Designing a minibinder against alpha-ribazole phosphatase

The target is alpha-ribazole phosphatase from the Chryseobacterium group.

Target sequence: MSIYIVRHTEVDIPKGTCYGQLDVPLKKNFEKEFAKLKRLLPKKIDLVYSSPSQRCTAFAKFLDPKYKTDKALLELNFGDWEGQLWQEIPENELKIWSENFVTERPTHGENLLELFERTGHFFNTLRLLDDQDIVVVAHAGVIRCMIANMLQIPLENIFKIQVGFGKVYKFDLKDDSQMDQWFI

Starting binder sequence: NDDDDSEEEDREFAKELLAEFEAKARADYLALVNSGKLSEEEKEEARRDYEHWLVLLPYFVHWVIFAFG

A model of the two together, with the target as the first chain:
């Protein structure tokens, strides 16, 4: 099966604002970006999944009004940090998290391991859907975790994976995950 | 060209944010060690903690801009 994971287009929020599950809007030019993105996708799309975040569902609805949402596709939950400027978050909390973001979490938030596990489970359930072209509209953290899962990249190295706004990442998922392919 | 412009804007923002974090870290460190309330051993520990945070800050700032959102 072919899976096309799309990172939503640019958002309309002050630069330097912490957000993950905070529901932020897209920049006003998104319709032009949607047309460009659609041309990178196959003409026939069997299923569209999306993160419930509005920045993802906007494109999913553009592709298919019958798109499905799944909470497993939400970005990292930054908990109490959501909506704050990064420089306004208590420095001691940032320091602790920066030293081990794989297992440390923002207060009332998620760590990277929790994101990795919920996204991994979602994509494993998709392997049961033979011979389909699937689009998944999601976030940078979700795409990073998918790549890290497939390539067995240590989670401490997750930030070496760069994910751009409005980009498409194509994967072939096989019954045997050792045969999975990521297309650059 | 669009990718180049966005990358340059991100680099400039990262430089500004890093400078802001470094200035705050230095001010907090100097206020602590100049408080008159620390032993020499405690001052040395504060210095090591400060220096460690300075090493982490560039990586933290890079993660903030490019990792999530």
């Amino acid at each position: 099966m072919s899976i096309y994971i799309v990172r939503h287009t640019e958002v309309d929020i002050p630069k330097g604002t912490c957000y993950g599950q905070l529901d932020v809007p897209l920049k006003k030019n998104f319709e032009k970006e949607f047309a460009k993105l659609k041309r990178l996708l196959p003409k026939k799309i069997d299923l569209v999944y999306s993160s419930p975040s509005q920045r993802c569902t906007a494109f999913a609805k553009f592709l298919d009004p019958k798109y499905k949402t799944d909470k497993a596709l939400l970005e990292l939950n930054f908990g109490d940090w959501e909506g704050q400027l990064w420089q306004e978050i208590p420095e001691n909390e940032l320091k602790i998290w920066s030293e081990n973001f794989v297992t440390e979490r923002p207060t009332h938030g998620e760590n990277l391991l929790e994101l990795f596990e919920r996204t991994g489970h979602f994509f494993n359930t998709l392997r049961l859907l033979d011979d389909q072209d699937i689009v998944v509209v999601a976030h940078a953290g979700v795409i990073r975790c998918m790549i890290a899962n497939m390539l067995q990249i240590p989670l401490e190295n997750i930030f070496k994976i760069q994910v751009g706004f409005g980009k498409v990442y194509k994967f072939d998922l096989k019954d045997d995950s050792q045969m999975d392919q990521w297309f650059i | 060209n669009d990718d180049d412009d966005s990358e340059e804007e991100d680099r400039e923002f990262a430089k500004e944010l890093l400078a802001e974090f470094e200035a705050k870290a230095r001010a907090d460190y100097l206020a602590l060690v100049n408080s008159g309330k620390l032993s020499e051993e405690e001052k040395e520990e504060a210095r090591r903690d400060y220096e460690h945070w300075l090493v982490l800050l560039p990586y933290f700032v890079h993660w903030v801009i490019f990792a999530f959102g």

All structures and binding effects described here come from computation, so however plausible they seem, they are unmeasured predictions.

1. E9Q+F60Y+F68M is worth a look, because it is predicted to impair binding relative to the starting design, our first baseline. In the binder's terminal loop, F68 lies against the target's E75, L76, F78, W97 and F159. M68 gives these up for the target's Y19 and W86 and a backbone hydrogen bond to R7, while binder A67 loses its backbone bond to target R144. Binder Q9 in helix 1 and Y60 in helix 2 keep their predecessors' contacts. Losing a ring from a largely aromatic pocket is the likeliest cost, though the mutations are not tested separately.

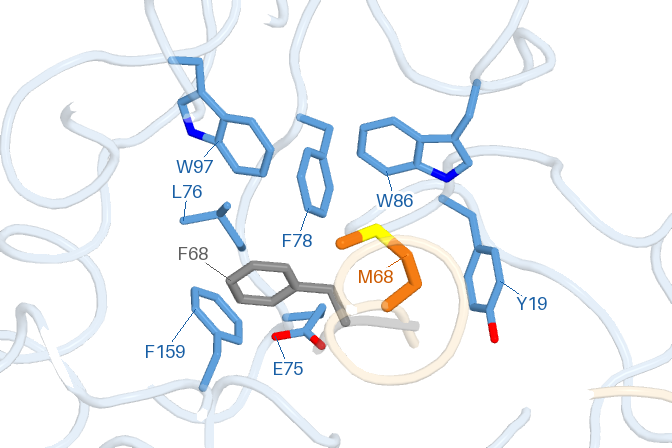
F68M with target Y19, L76, F78, W86, W97 and F159, showing the old side chain in gray, the new one in orange and target residues in blue. The close-ups each come from a single predicted structure, whose polar contacts are dashed; only those that persist from model to model count as bonds in the text.

2. Applied to the baseline, A25R+W53N+F68I disfavors predicted binding. The binder cannot be placed reliably, so only the old contacts can guide us. Binder A25 in helix 1 grazes target E91, while W53 in helix 2 hydrogen-bonds to E91 and rests against the target's L94 and K95. Asparagine is much smaller than tryptophan, and isoleucine lacks the flat face of F68, so two hydrophobic anchors may be weakened at once.

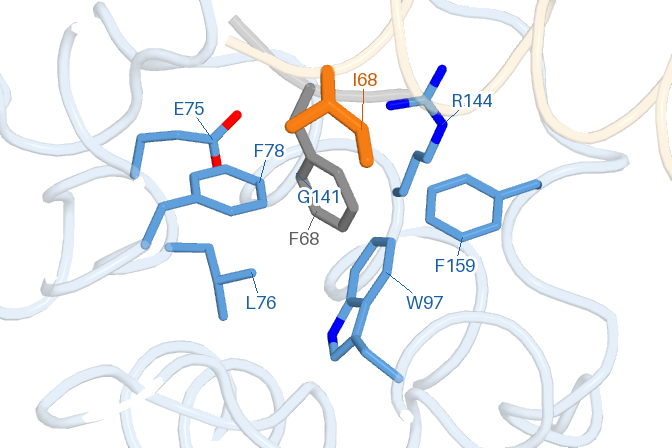
F68I with target E75, L76, F78, W97 and F159.

3. Carrying W53E+F68H+G69N, the modelled complex appears far less stable than the baseline. No trustworthy arrangement emerges. Glutamate at binder position 53 would put a negative charge near target E91, and histidine at 68 is more polar than phenylalanine. The binder's last residue, G69, bonds through its backbone to the target's R7 and H8, where a side chain may not fit. Any of these could contribute.

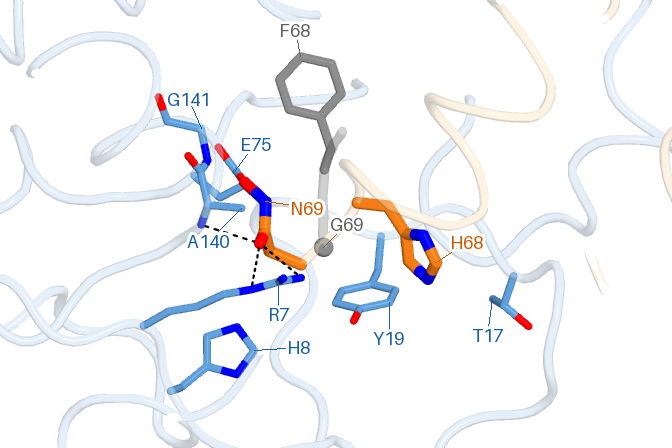
F68H and G69N with target R7, H8, Y19, E75 and A140.

4. The verdict on F21S+V64A+F66R is greatly reduced predicted binding. How this binder would sit is uncertain. In the baseline, binder F21 in helix 1 covers the target's W86, Q87 and L94, and V64 in helix 2 also meets W86, so shrinking both plausibly uncovers that patch. Binder F66 makes a backbone bond to target R144, and an arginine there could bring like charges together.

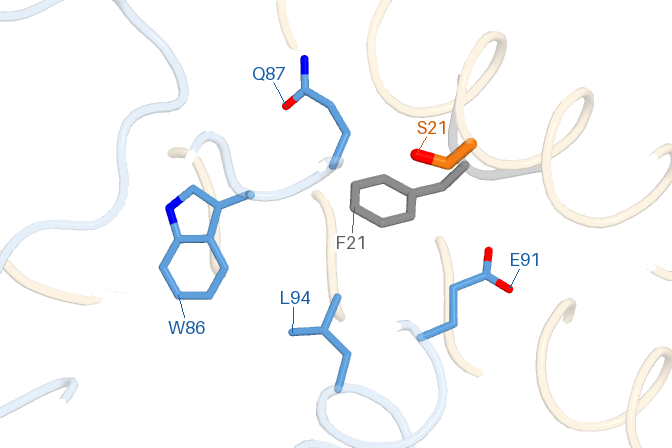
F21S with target W86, Q87, E91 and L94.

5. E9Q+D49T+F68R deserves a look, because it is expected to impair binding. Binder R68 trades the phenylalanine's pocket for target Y19 alone, and A67 loses touch with target F159. In helix 2, T49 lacks the backbone bond that D49 makes to target K95, while Q9 still just brushes target K15. A new contact between binder W63 and target W97 evidently does not compensate. A charged side chain seems poorly suited to the pocket at 68.

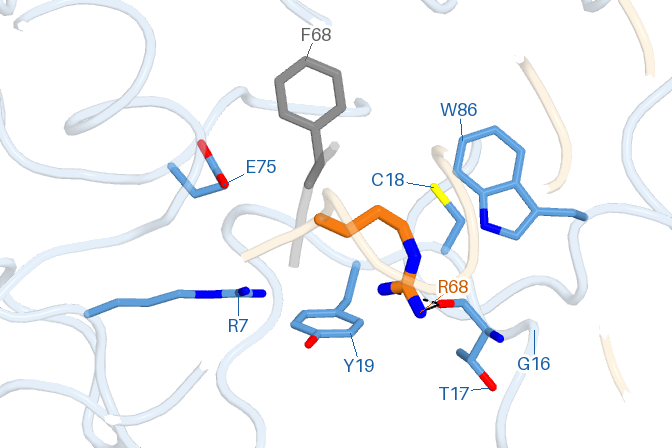
F68R with target R7, Y19, E75 and W86.

6. Applied to the baseline, W63R favors predicted binding, and this design becomes the new baseline. Binder W63 in helix 2 lies against the target's F101 and F159, whereas R63 only skims F159 and K160. Elsewhere, binder S6 gains a hydrogen bond to target E10, and G69 gains a backbone-to-backbone bond with target A140. The mutation comes alone, so it earns the credit, but its own contacts do not explain the gain. Perhaps removing the bulky ring lets the binder's tail settle better.

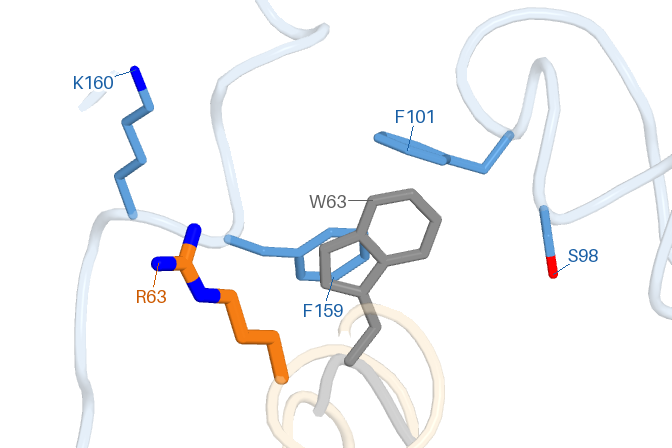
W63R with target S98, F101, F159 and K160.

7. Carrying F13T+L17N+A67D, the predicted complex appears much less stable than the baseline. There is no dependable model of the new contacts. In the binder's helix 1, F13 rests on the target's K15 and G16, and L17 on Q87, and both replacements offer less nonpolar surface. At the end of helix 2, A67 bonds through its backbone to target R144 and touches F159. Aspartate might pair with the arginine, but would also bring charge against an aromatic ring.

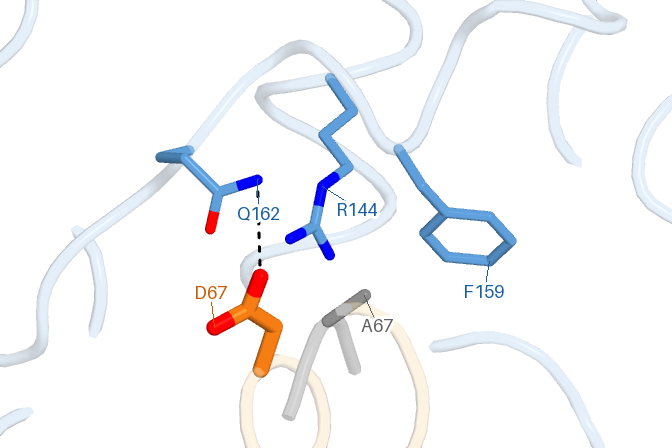
A67D with target R144, F159 and Q162.

8. The verdict on V64P is reduced predicted binding. In the current baseline, binder V64 contacts the target's W97 and F159, and P64 keeps both, although the bond from binder S6 to target E10 disappears. Proline has no backbone amide hydrogen and restricts backbone shape, so it probably strains the end of helix 2. Keeping the same neighbors does not guarantee an equally good fit.

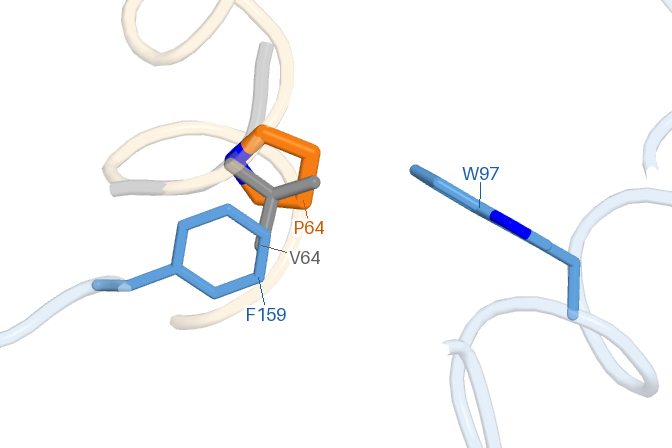
V64P with target W97 and F159.

9. F13D+D49E+W53Y is worth examining, because it is predicted to impair binding severely. Binder D13 forms a salt bridge with target K15, but the contact with G16 is lost, as is the bridge from binder D10 to K15, so one bridge merely replaces another. Binder Y53 still touches target E91, but loses the tryptophan's hydrogen bond and its reach to L94 and K95. Binder E49 makes no lasting contact, where D49 grazes K95, and G69 loses its bond to target A140. Reduced packing on both helices is a reasonable explanation.

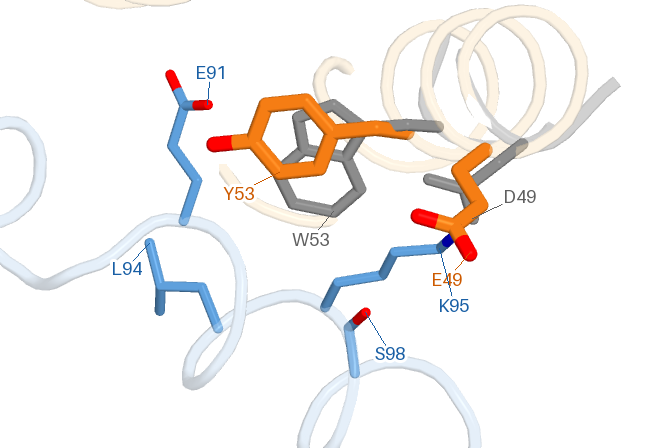
W53Y and D49E with target E91, L94, K95 and S98.

10. Applied to the baseline, L32K is about binding-neutral in the prediction, and it is not kept. Neither side chain at this helix 1 position engages the target consistently. The bond from binder S6 to target E10 vanishes here too, which suggests that it matters little and is unlikely to explain the result of V64P.

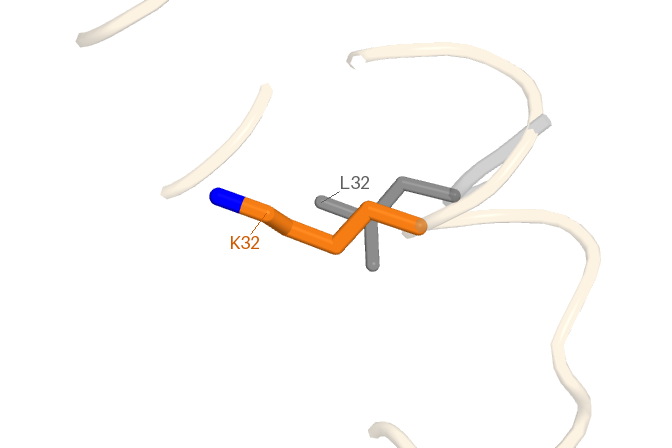
L32K, with no target residue near enough to be drawn.

11. Carrying D10W+F13S+F66W, the computed complex appears less stable than the baseline. Binder W10 cannot replace the aspartate's salt bridge to target K15, and S13 only brushes that lysine where F13 covers both K15 and G16. Binder W66, like F66 in this baseline, has just a glancing contact with target R7, and the S6 bond is again absent. The loss probably comes from loosening the hold on K15, whose charged tip suits an acid and whose carbon chain suits a ring.

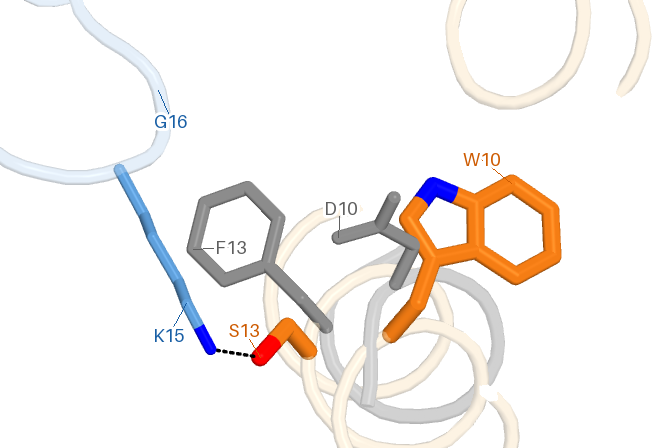
F13S and D10W with target K15 and G16.

12. The verdict on D49S is essentially unchanged predicted binding, so the baseline stays. Binder D49 only grazes target K95, whereas S49 hydrogen-bonds to it, including through the backbone. Binder S6 again lets go of target E10. The new bonds bring no net gain, perhaps because water already satisfies these polar groups well.

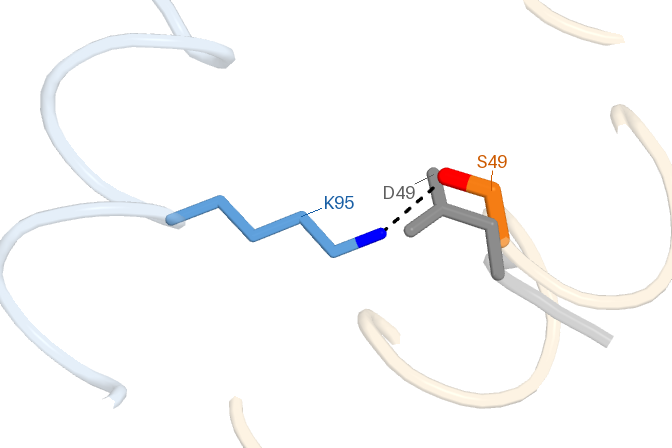
D49S with target K95.

13. E20Q+H52L+A67G is worth a look, because it is predicted to improve binding, and all three mutations enter the baseline. In helix 1, binder Q20 hydrogen-bonds to target Q87, which E20 only skims. In helix 2, L52 replaces the histidine's hydrogen bond to target E99 with packing against that residue. Binder G67 gives up target F159 but keeps its backbone bond to R144. Binder L56 now reaches target S98, R63 meets target F101, and F66 regains its backbone bond to R144. Helix 2 seems to seat more closely, though no single mutation can be credited.

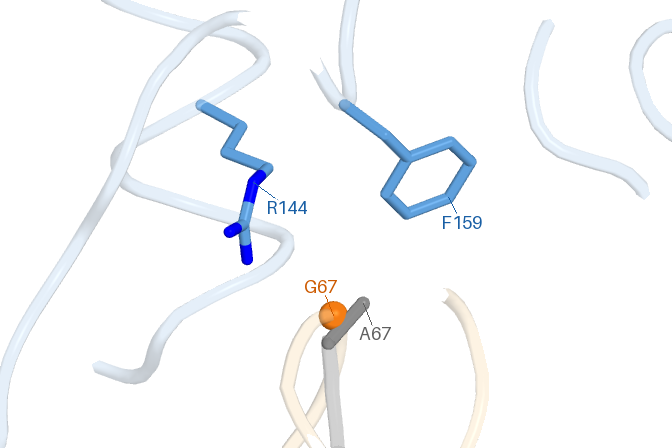
A67G with target R144 and F159.

14. Applied to the baseline, F21M+D28N+Y59G favors predicted binding and is carried forward. In helix 1, binder D28 sits near the like-charged target E91, and N28 turns that pairing into a hydrogen bond. Binder M21 touches the target's W86, Q87 and L94 more lightly than F21, and position 59 in helix 2 has no persistent contact before or after. Binder K24 gains a bond to the backbone of target Q87, while Q20 loses its bond to Q87 and D49 its backbone bond to target K95. Relief of charge repulsion is an attractive explanation, but it is not isolated.

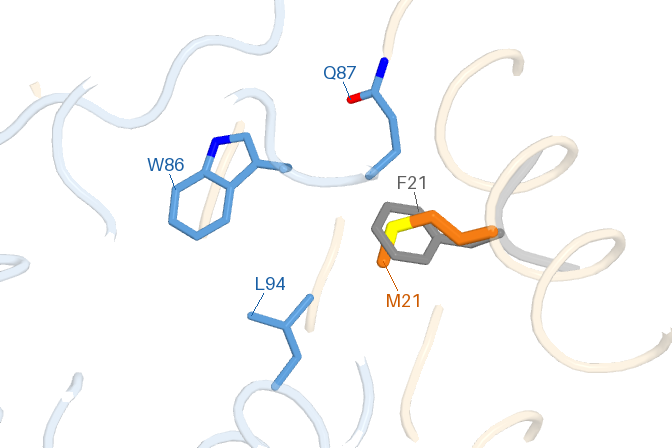
F21M with target W86, Q87 and L94.

15. Carrying L17H+K24P+L52R, the modelled complex appears far less stable than the baseline. Binder H17 only brushes the target's W86 and Q87, where L17 sits firmly against Q87. Binder P24 loses the lysine's bond to the Q87 backbone and may kink helix 1. Binder R52 hardly reaches target E99 despite their opposite charges, giving up the leucine's packing, and V64 loses contact with target W97. Weaker packing and a disturbed helix may both contribute.

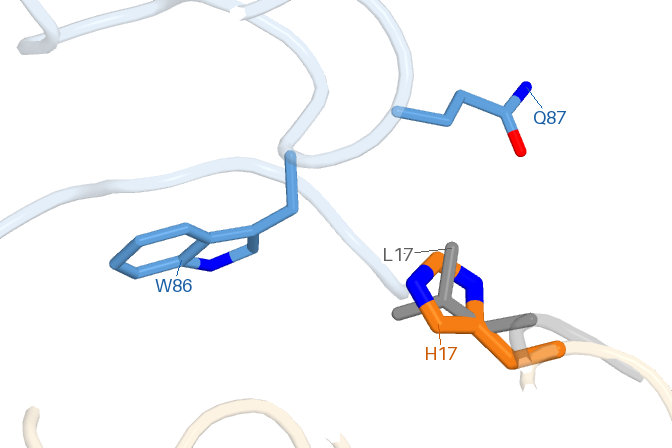
L17H with target W86 and Q87.

The best design overall is design 14, carrying E20Q+F21M+D28N+H52L+Y59G+W63R+A67G. It has a confidently modelled interface and is predicted to bind far better than the start.

Final binder sequence: NDDDDSEEEDREFAKELLAQMEAKARANYLALVNSGKLSEEEKEEARRDYELWLVLLPGFVHRVIFGFG

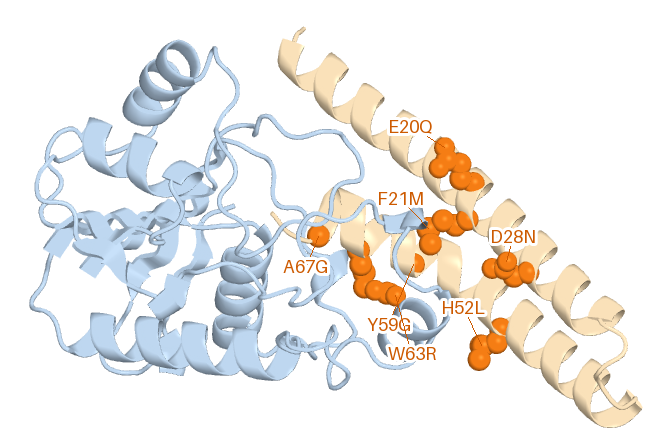
The final complex, with the target in pale blue, the binder in pale orange and the side chains that differ from the start as orange spheres.

For this target, the predictions favor a phenylalanine at binder position 68, among the target's L76, F78, W97 and F159. Every design replacing it fares worse, although always alongside other mutations. Around it, they favor glycines at 67 and 69, whose backbones bond to the target's R144, R7, H8, E75 and A140.

Along binder helix 2, the favored designs keep W53 against the target's E91, L94 and K95, and nonpolar F60 and V64 against its W86 and W97. Binder L52 and L56 rest on target E99. Arginine is preferred to tryptophan at 63, the only improvement traced to a single mutation.

Along binder helix 1, the predictions favor acidic D10 and aromatic F13 at target K15, L17 and K24 at target Q87, and neutral N28 beside target E91. Binder positions 32 and 49 tolerate lysine and serine, respectively. They argue against proline at 64 and probably 24, against smaller or more polar replacements at 13, 53 and 68, and against giving up packing for the sake of a salt bridge.